User: What is the target, and where is its binding site?

Model: It is a DUF3006 domain-containing protein from Oscillospiraceae. The site is mostly strands, with adjoining loops and a little helix, and mixes hydrophobic and charged side chains. Every structure and binding outcome here is computed, and none is measured.

User: The target sequence is: MRKLVIDRFDGKYAICEGEGKDGEIRKFAIPMQEVPKDASEGVCIVINDEGEIAVDHEETEKRKAQILSKEKKLIK
The starting nanobody is: QVQLQESGGGLVQPGGSLRLSCAASGSVSSVILTGWYRQPPGKQREWVATITPEGGTEYADSVKGRFAISRDNAKNTVYLQMNDLKPEDTAVYYCNAETLSSDSWGQGTQVTVSS

Modelled complex:
Amino acid sequence: MRKLVIDRFDGKYAICEGEGKDGEIRKFAIPMQEVPKDASEGVCIVINDEGEIAVDHEETEKRKAQILSKEKKLIK
Amino acid sequence: QVQLQESGGGLVQPGGSLRLSCAASGSVSSVILTGWYRQPPGKQREWVATITPEGGTEYADSVKGRFAISRDNAKNTVYLQMNDLKPEDTAVYYCNAETLSSDSWGQGTQVTVSS
């Protein structure tokens, strides 16, 4: 099970961030044909042991809420 | 499955250059990241450089400006150009390819930098 965040789409690839083999955050490029149709920039995805990709909607919403809370504090 | 074959290692004097190759075969279209790692004598394996299929590169601080990772998609090969080599670059260099479901390692190629 691998967890990534989509940073951006670059035509043929989704550029993602996640934990690499050295434990550091690394960039990955996933072919667009493997990316779920409900995925967009900023969403969290999970890849199972068979290489199947799904959007992690719960983690995506949790991260969005955390970001919005921080932005409100900065604006106030 | 992806199979990897490293080549290009050898003995070189300090300040010299070598070019390592990592030729991939099998399910190469499933690769999402390729990288070079090295294991110096008596030390743990350490990350050197990575390249995405899209061409994005990252380097360890110790090799920035001296090493360049690149790829040739027609040959399914990733290269590591190593310039201005130093004795501390002496190590077995391993290629790694990560796919959606697994990862693969080559057998390693020895690089020795000695006067």
């Amino acid at each position: 099970m691998r967890k990534l965040v989509i940073d951006r789409f670059d035509g043929k690839y989704a550029i993602c961030e996640g934990e690499g083999k050295d434990g550091e955050i690394r960039k990955f490029a996933i072919p667009m044909q493997e990316v779920p149709k409900d995925a967009s920039e900023g969403v969290c995805i999970v890849i199972n042991d068979e290489g199947e990709i799904a959007v992690d909607h719960e983690e995506t919403e949790k991260r969005k809420a955390q970001i919005l809370s921080k932005e409100k504090k900065l604006i106030k | 499955q992806v199979q990897l074959q490293e080549s290009g290692g050898g003995l070189v004097q300090p300040g010299g250059s070598l070019r390592l190759s990592c030729a991939a075969s099998g399910s190469v279209s499933s690769v999402i990241l390729t990288g070079w790692y090295r294991q110096p004598p008596g030390k743990q394996r350490e990350w050197v450089a990575t390249i995405t299929p899209e061409g994005g590169t990252e380097y360890a601080d110790s090799v920035k400006g001296r090493f360049a990772i690149s790829r040739d998609n027609a040959k399914n090969t990733v290269y590591l150009q190593m310039n201005d080599l130093k004795p501390e670059d002496t190590a077995v260099y391993y290629c790694n390819a990560e796919t959606l479901s697994s990862d693969s390692w080559g057998q390693g190629t020895q690089v020795t930098v000695s006067s």
How do they meet?

Model: With each chain numbered sequentially, rather than by an antibody scheme, the binder's CDR1 residue Ile32 lies against target Phe28, Ala29 and Ile30. CDR2 reaches target Tyr13 and Ile15. In CDR3, Leu100 meets a largely hydrophobic patch, while Glu98 and Asp103 form salt bridges with target Arg2 and Lys21, respectively.

User: Give a verdict on Leu33→Asp with Leu100→Trp in the binder: tighter, looser, or the same binding?

Model: Far looser, by prediction. In the starting design, our reference for now, Leu33 touches target Phe28, and Leu100 touches target Ile30, Glu34, Ile47 and Gly51. The variant has no reliable pose. A charge beside an aromatic ring or an oversized side chain in the patch could be responsible.

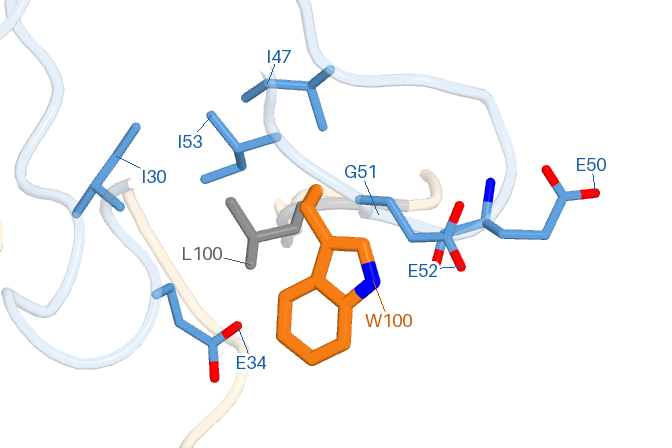
Leu100→Trp overlaid on the reference pose, with the old side chain gray, the new one orange, and target residues including Ile30, Glu34 and Ile47 blue. In every panel, a dashed line is a polar contact in that particular model; the text follows the consensus of the predictions, so the two can differ.

User: Would Thr99→Asp make a stronger or a weaker candidate?

Model: Much weaker, the prediction suggests. Thr99 in CDR3 only grazes target Arg2, yet with aspartate the binder cannot be placed confidently. That slight contact does not explain so large a loss.

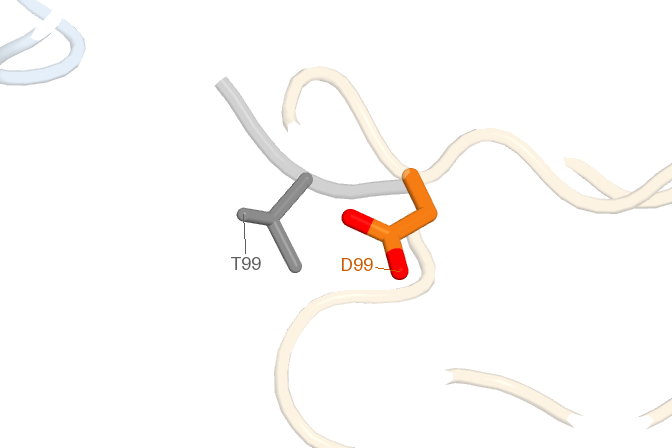
Thr99→Asp, with no target residue near enough to draw.

User: Any binding penalty from Leu33→Gly with Thr99→Glu?

Model: None; it's a predicted bonus, and this becomes the reference. Gly33 gives up leucine's contact with target Phe28 and just brushes target Arg26, while Glu99 hydrogen-bonds through its backbone to target Arg2. In the framework, Tyr37 gains hydrogen bonds to the target's Glu24 and Lys21 backbone, and Arg45 a salt bridge to target Asp22. These polar links may outweigh the lost packing, though neither replacement can be credited alone.

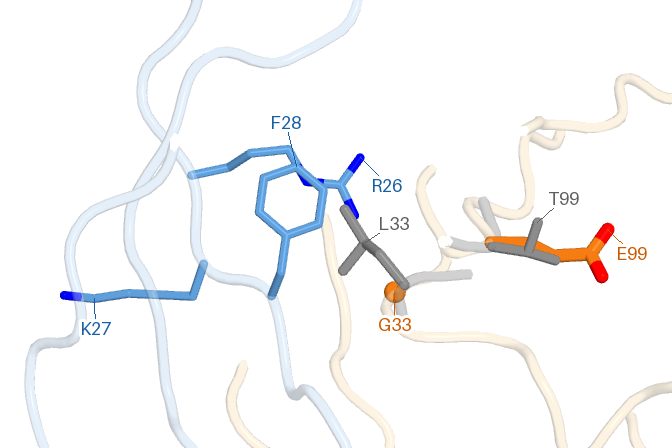
Leu33→Gly and Thr99→Glu, with target Arg26, Lys27 and Phe28.

User: Is binding tighter, looser or the same with Gly33→Trp and Glu98→Asp?

Model: Far looser in the model. Glu98 forms salt bridges with target Arg2 and Lys21 and rests on target Phe28, whereas the variant finds no convincing placement. The shorter aspartate may fall short of those partners, and tryptophan may crowd the space near target Arg26.

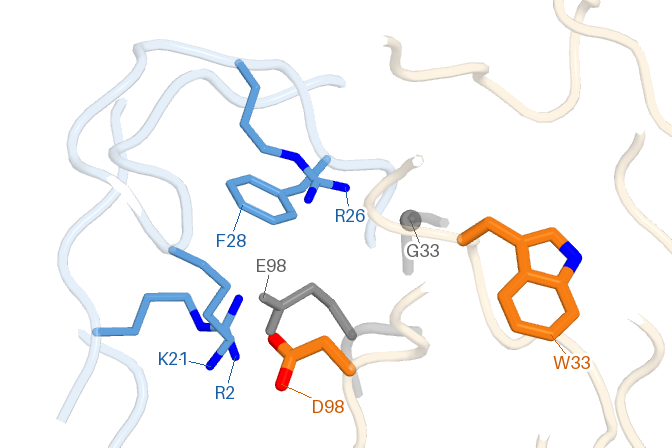
Gly33→Trp and Glu98→Asp overlaid on the reference pose, with target Arg2, Lys21, Arg26 and Phe28.

User: Is the Glu54→Lys, Leu100→Phe variant a stronger or weaker candidate?

Model: It is predicted to be much weaker. Glu54 in CDR2 lies against target Tyr13 and Ile15, close to the like charge of target Asp10, so lysine looks reasonable on paper. Phenylalanine adds bulk where Leu100 meets target Ile30, Glu34 and Ile47. Without a dependable pose, the cause is unclear.

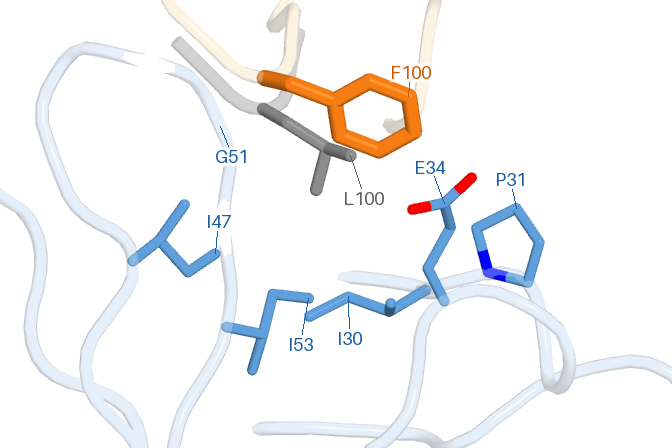
Leu100→Phe overlaid on the reference pose, near target Ile30, Glu34 and Ile47.

User: Does Ile32→Thr with Glu98→Pro carry a penalty?

Model: Yes, a large computed one. Ile32 provides hydrophobic packing and a backbone-to-backbone hydrogen bond with target Ala29. Threonine is smaller and more polar, while proline removes the charge behind Glu98's salt bridges and constrains CDR3. Either could explain why no clear binding arrangement emerges.

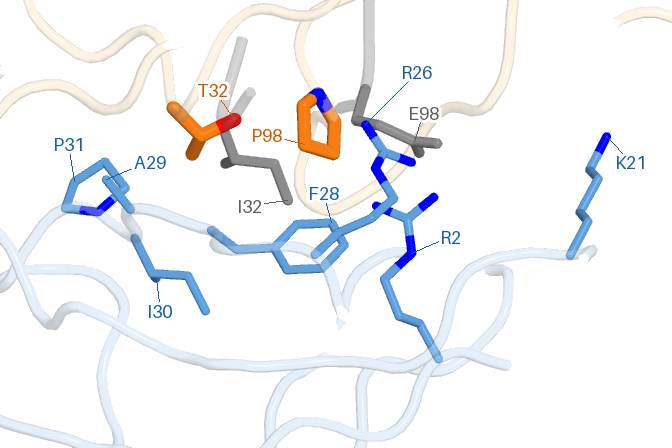
Ile32→Thr and Glu98→Pro, with target Arg2, Lys21, Phe28 and Ala29.

User: What is the verdict on Glu58→Asp?

Model: Looser, as modelled. Glu58 in CDR2 lies along target Arg26 and Lys27 and hydrogen-bonds to the latter's backbone. Aspartate keeps that bond and trades packing on the lysine for a salt bridge. Binder Trp47 and Glu98 gain contacts, but Tyr37 loses its hydrogen bonds to target Lys21 and Glu24, which may cost more.

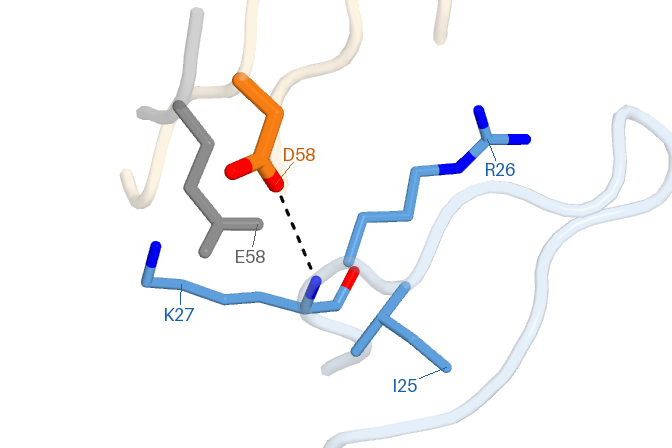
Glu58→Asp, with target Ile25, Arg26 and Lys27.

User: Would Glu99→Tyr with Leu100→Phe be stronger or weaker?

Model: Much weaker, going by the prediction. In the reference, these neighbours supply a backbone hydrogen bond to target Arg2 and packing around target Ile47. Two adjacent aromatic rings might reshape CDR3, but the variant's pose is too uncertain to tell.

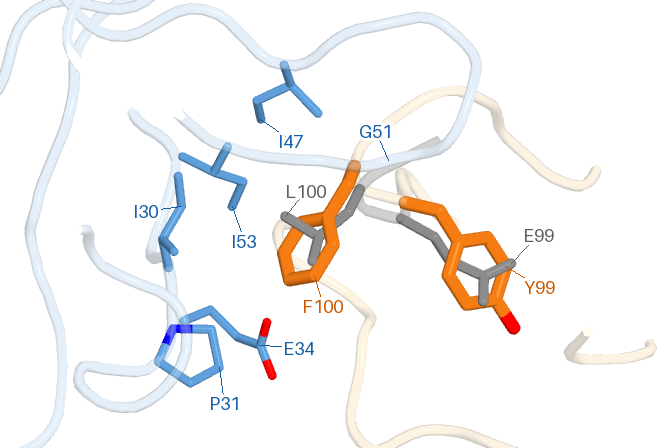
Glu99→Tyr and Leu100→Phe, with target Ile30, Glu34 and Ile47.

User: Any penalty from Ile32→Leu?

Model: Yes, a penalty is predicted. Leucine keeps the backbone bond to target Ala29 and contact with target Phe28 and Ile30, but no longer packs against the alanine. Binder Leu100 also loses touch with target Ile30. The two side chains are isomers, so the position of the branch seems to matter.

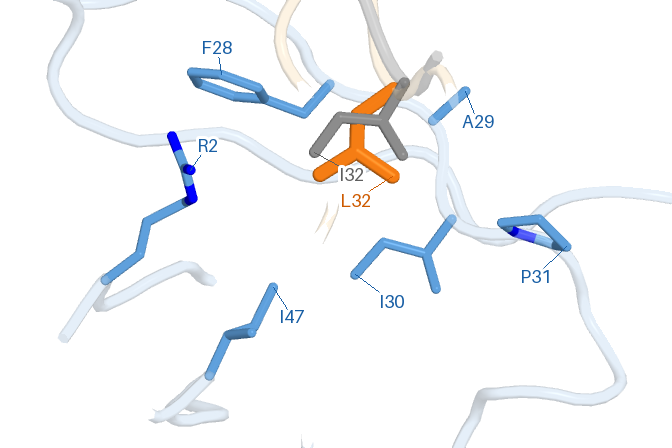
Ile32→Leu, with target Phe28, Ala29 and Ile30.

User: Tighter, looser or the same for Ile32→Val with Leu100→Met?

Model: Far looser is the expectation. Both original residues touch target Ile30, and the variant has no trustworthy pose. Valine is a carbon smaller and methionine more flexible, so together they may loosen that hydrophobic cluster.

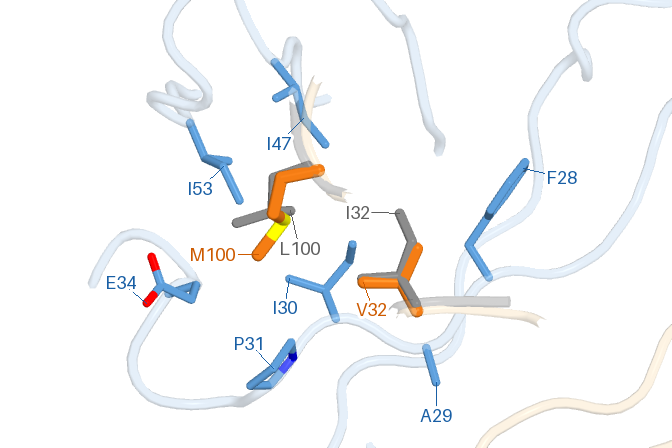
Ile32→Val and Leu100→Met, with target Phe28, Ile30 and Ile47.

User: Is Leu100→Phe alone a stronger or weaker candidate?

Model: Neither; it is predicted to be about equivalent, so the reference keeps leucine. The ring retains target Glu34 and Ile47, exchanges target Ile30 for Pro31 and Ile53, and comes with a backbone hydrogen bond to target Arg2. Elsewhere some packing is gained, but Arg45's salt bridge to target Asp22 goes. This suggests that the earlier losses involving Phe100 stem from Lys54 and Tyr99, alone or in combination with it.

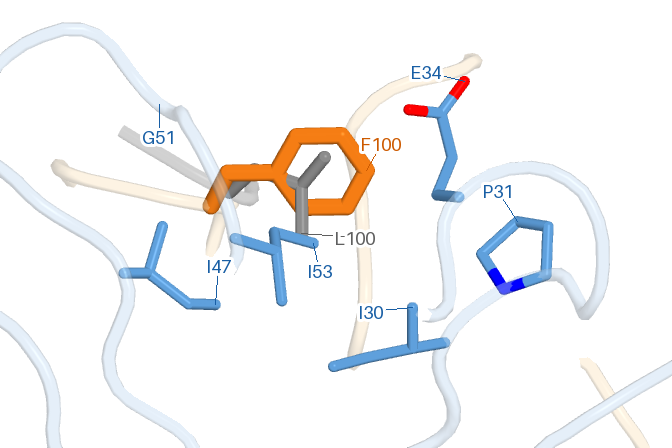
Leu100→Phe, with target Pro31, Glu34, Ile47 and Ile53.

User: Is there a binding cost to Ile32→Val with Asn96→Asp?

Model: Yes, a heavy one in the prediction. Asn96 in CDR3 touches target Lys21, which might be expected to welcome an acid, yet the variant cannot be docked with confidence. Valine appears in a second large loss, hinting at poorer packing along target Phe28 to Ile30, though it is not tested alone.

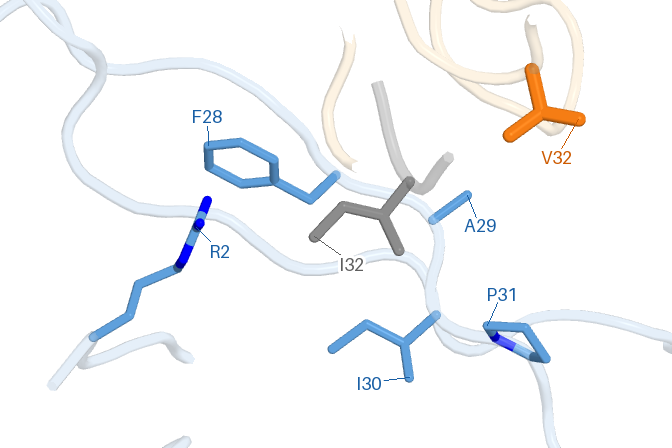
Ile32→Val overlaid on the reference pose, with target Phe28, Ala29 and Ile30.

User: Give a verdict on Thr50→Trp.

Model: Tighter, by prediction, and it becomes the reference. Thr50 in CDR2 touches only target Arg26. Tryptophan keeps that contact, reaches target Phe28 and hydrogen-bonds to the backbone of target Lys27. Its broad ring suits arginine and aromatic neighbours, apparently enough to offset the loss of Tyr37's hydrogen bonds and Arg45's salt bridge in the binder framework.

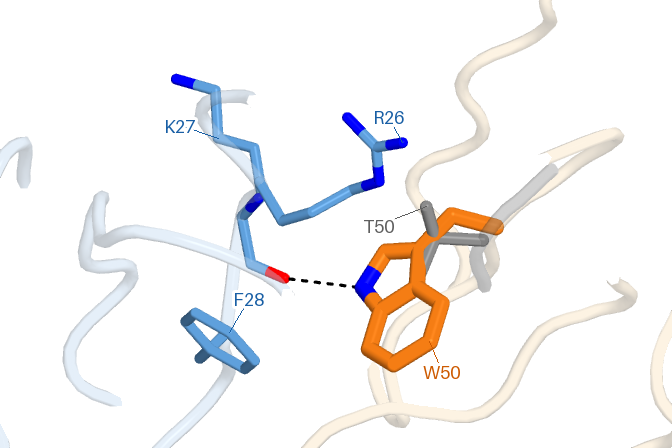
Thr50→Trp, with target Arg26, Lys27 and Phe28.

User: Would Glu54→Ala with Leu100→Tyr be stronger or weaker?

Model: Stronger, the model suggests, and both replacements carry forward. Ala54 keeps target Tyr13, lets go of target Ile15 and removes an acid from the vicinity of target Asp10. Tyr100 retains target Ile30 and Ile47 and swaps target Glu34 for Ile53. Its backbone and that of Ser102 gain hydrogen bonds to target Arg2, while Ile32 trades target Ile30 for that same arginine. Either replacement could drive the gain.

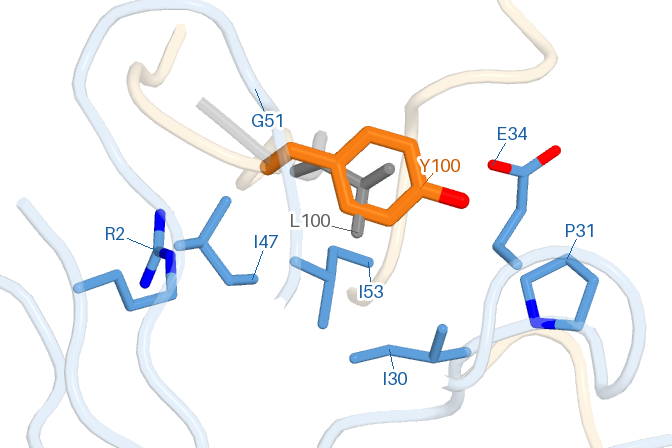
Leu100→Tyr, with target Arg2, Ile30, Ile47 and Ile53.

User: Any penalty from Pro53→Phe?

Model: Yes, a large predicted penalty. Pro53 nestles against target Tyr13 and Ala29, and phenylalanine keeps only the tyrosine. Proline's compact, rigid ring may hold CDR2 in shape, since the contact changes alone seem too small to explain the drop.

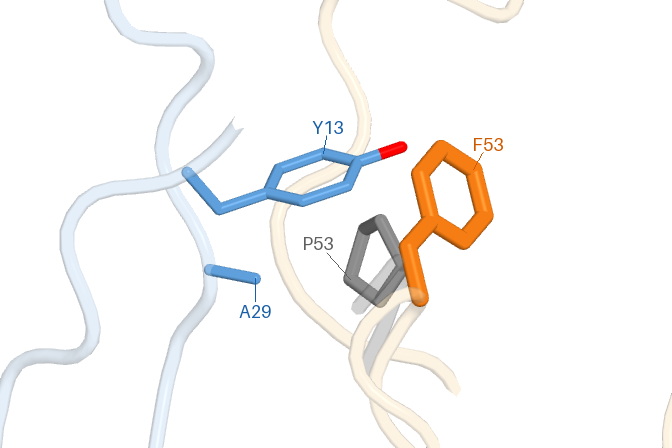
Pro53→Phe, with target Tyr13 and Ala29.

User: Does Asn96→Leu with Asp103→Ser leave binding tighter, looser or the same?

Model: Tighter, as computed, making this the reference. Asn96 has no steady contact at this stage, whereas leucine leans on target Lys21. Ser103 still touches that lysine but gives up the salt bridge. Glu98 gains a hydrogen bond to the lysine's backbone and contact with target Gly20, and Tyr37 hydrogen-bonds to target Asp22. Packing around the lysine's long side chain may compensate for the lost charge pair.

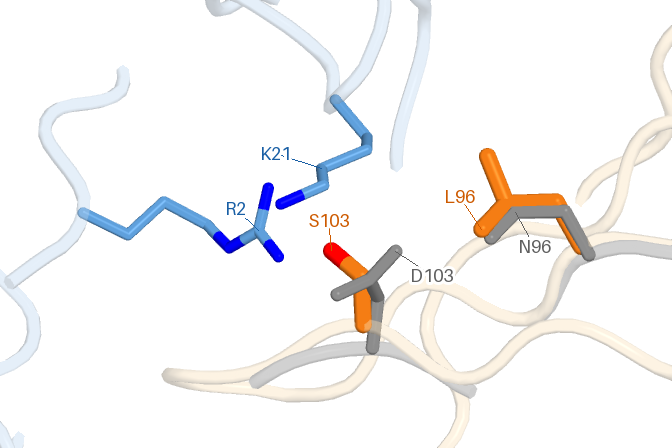
Asn96→Leu and Asp103→Ser, with target Arg2 and Lys21.

User: Is Trp50→Thr with Tyr100→Leu a stronger or weaker candidate?

Model: Weaker in the prediction, so the reference stands. Threonine only skims target Arg26 and Lys27, losing the hydrogen bond and the contact with target Phe28. Leucine keeps the backbone bond to target Arg2 but trades target Ile53 for Glu34. The loss fits the earlier gain from Trp50 alone, while tyrosine's share remains unresolved.

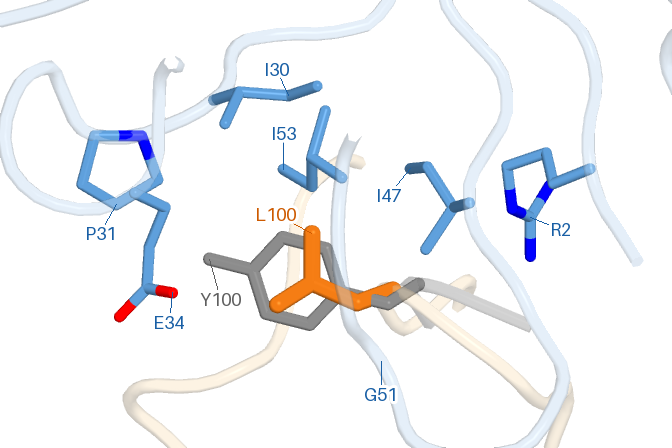
Tyr100→Leu, with target Arg2, Ile30, Glu34 and Ile53.

User: Which design is best overall?

Model: The one carrying Leu33→Gly, Thr50→Trp, Glu54→Ala, Asn96→Leu, Thr99→Glu, Leu100→Tyr and Asp103→Ser. It is predicted to bind far better than the start, with a confidently modelled interface.
Its sequence is: QVQLQESGGGLVQPGGSLRLSCAASGSVSSVIGTGWYRQPPGKQREWVAWITPAGGTEYADSVKGRFAISRDNAKNTVYLQMNDLKPEDTAVYYCLAEEYSSSSWGQGTQVTVSS

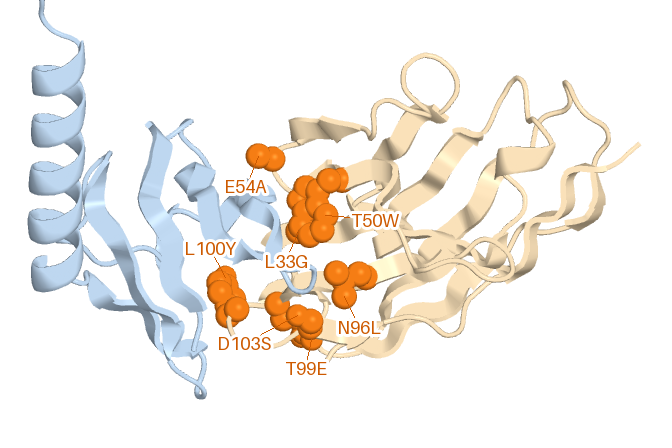
The final complex, with the target pale blue, the binder pale orange and side chains that differ from the start as orange spheres.

User: What does this target want from a binder?

Model: The predictions favor close packing and backbone hydrogen bonds along the target strand from Arg26 to Ile30. On the binder, that means isoleucine at 32, tryptophan at 50 and proline at 53, each supported by a single replacement. Small residues at 33 and 54 also fare well, though only tested in pairs.

In CDR3, they favor glutamate at 98 to pair with target Arg2, backbone hydrogen bonds to that arginine, and packing around target Lys21, as with Leu96 and Ser103 together. Position 100 accepts leucine, phenylalanine or tyrosine against the patch around target Ile47.

They disfavor leucine at binder position 32, phenylalanine at 53, and aspartate at 58 or 99. Paired replacements also caution against shrinking Ile32, replacing Glu98, or introducing aspartate or tryptophan at 33, lysine at 54, tyrosine at 99 or tryptophan at 100.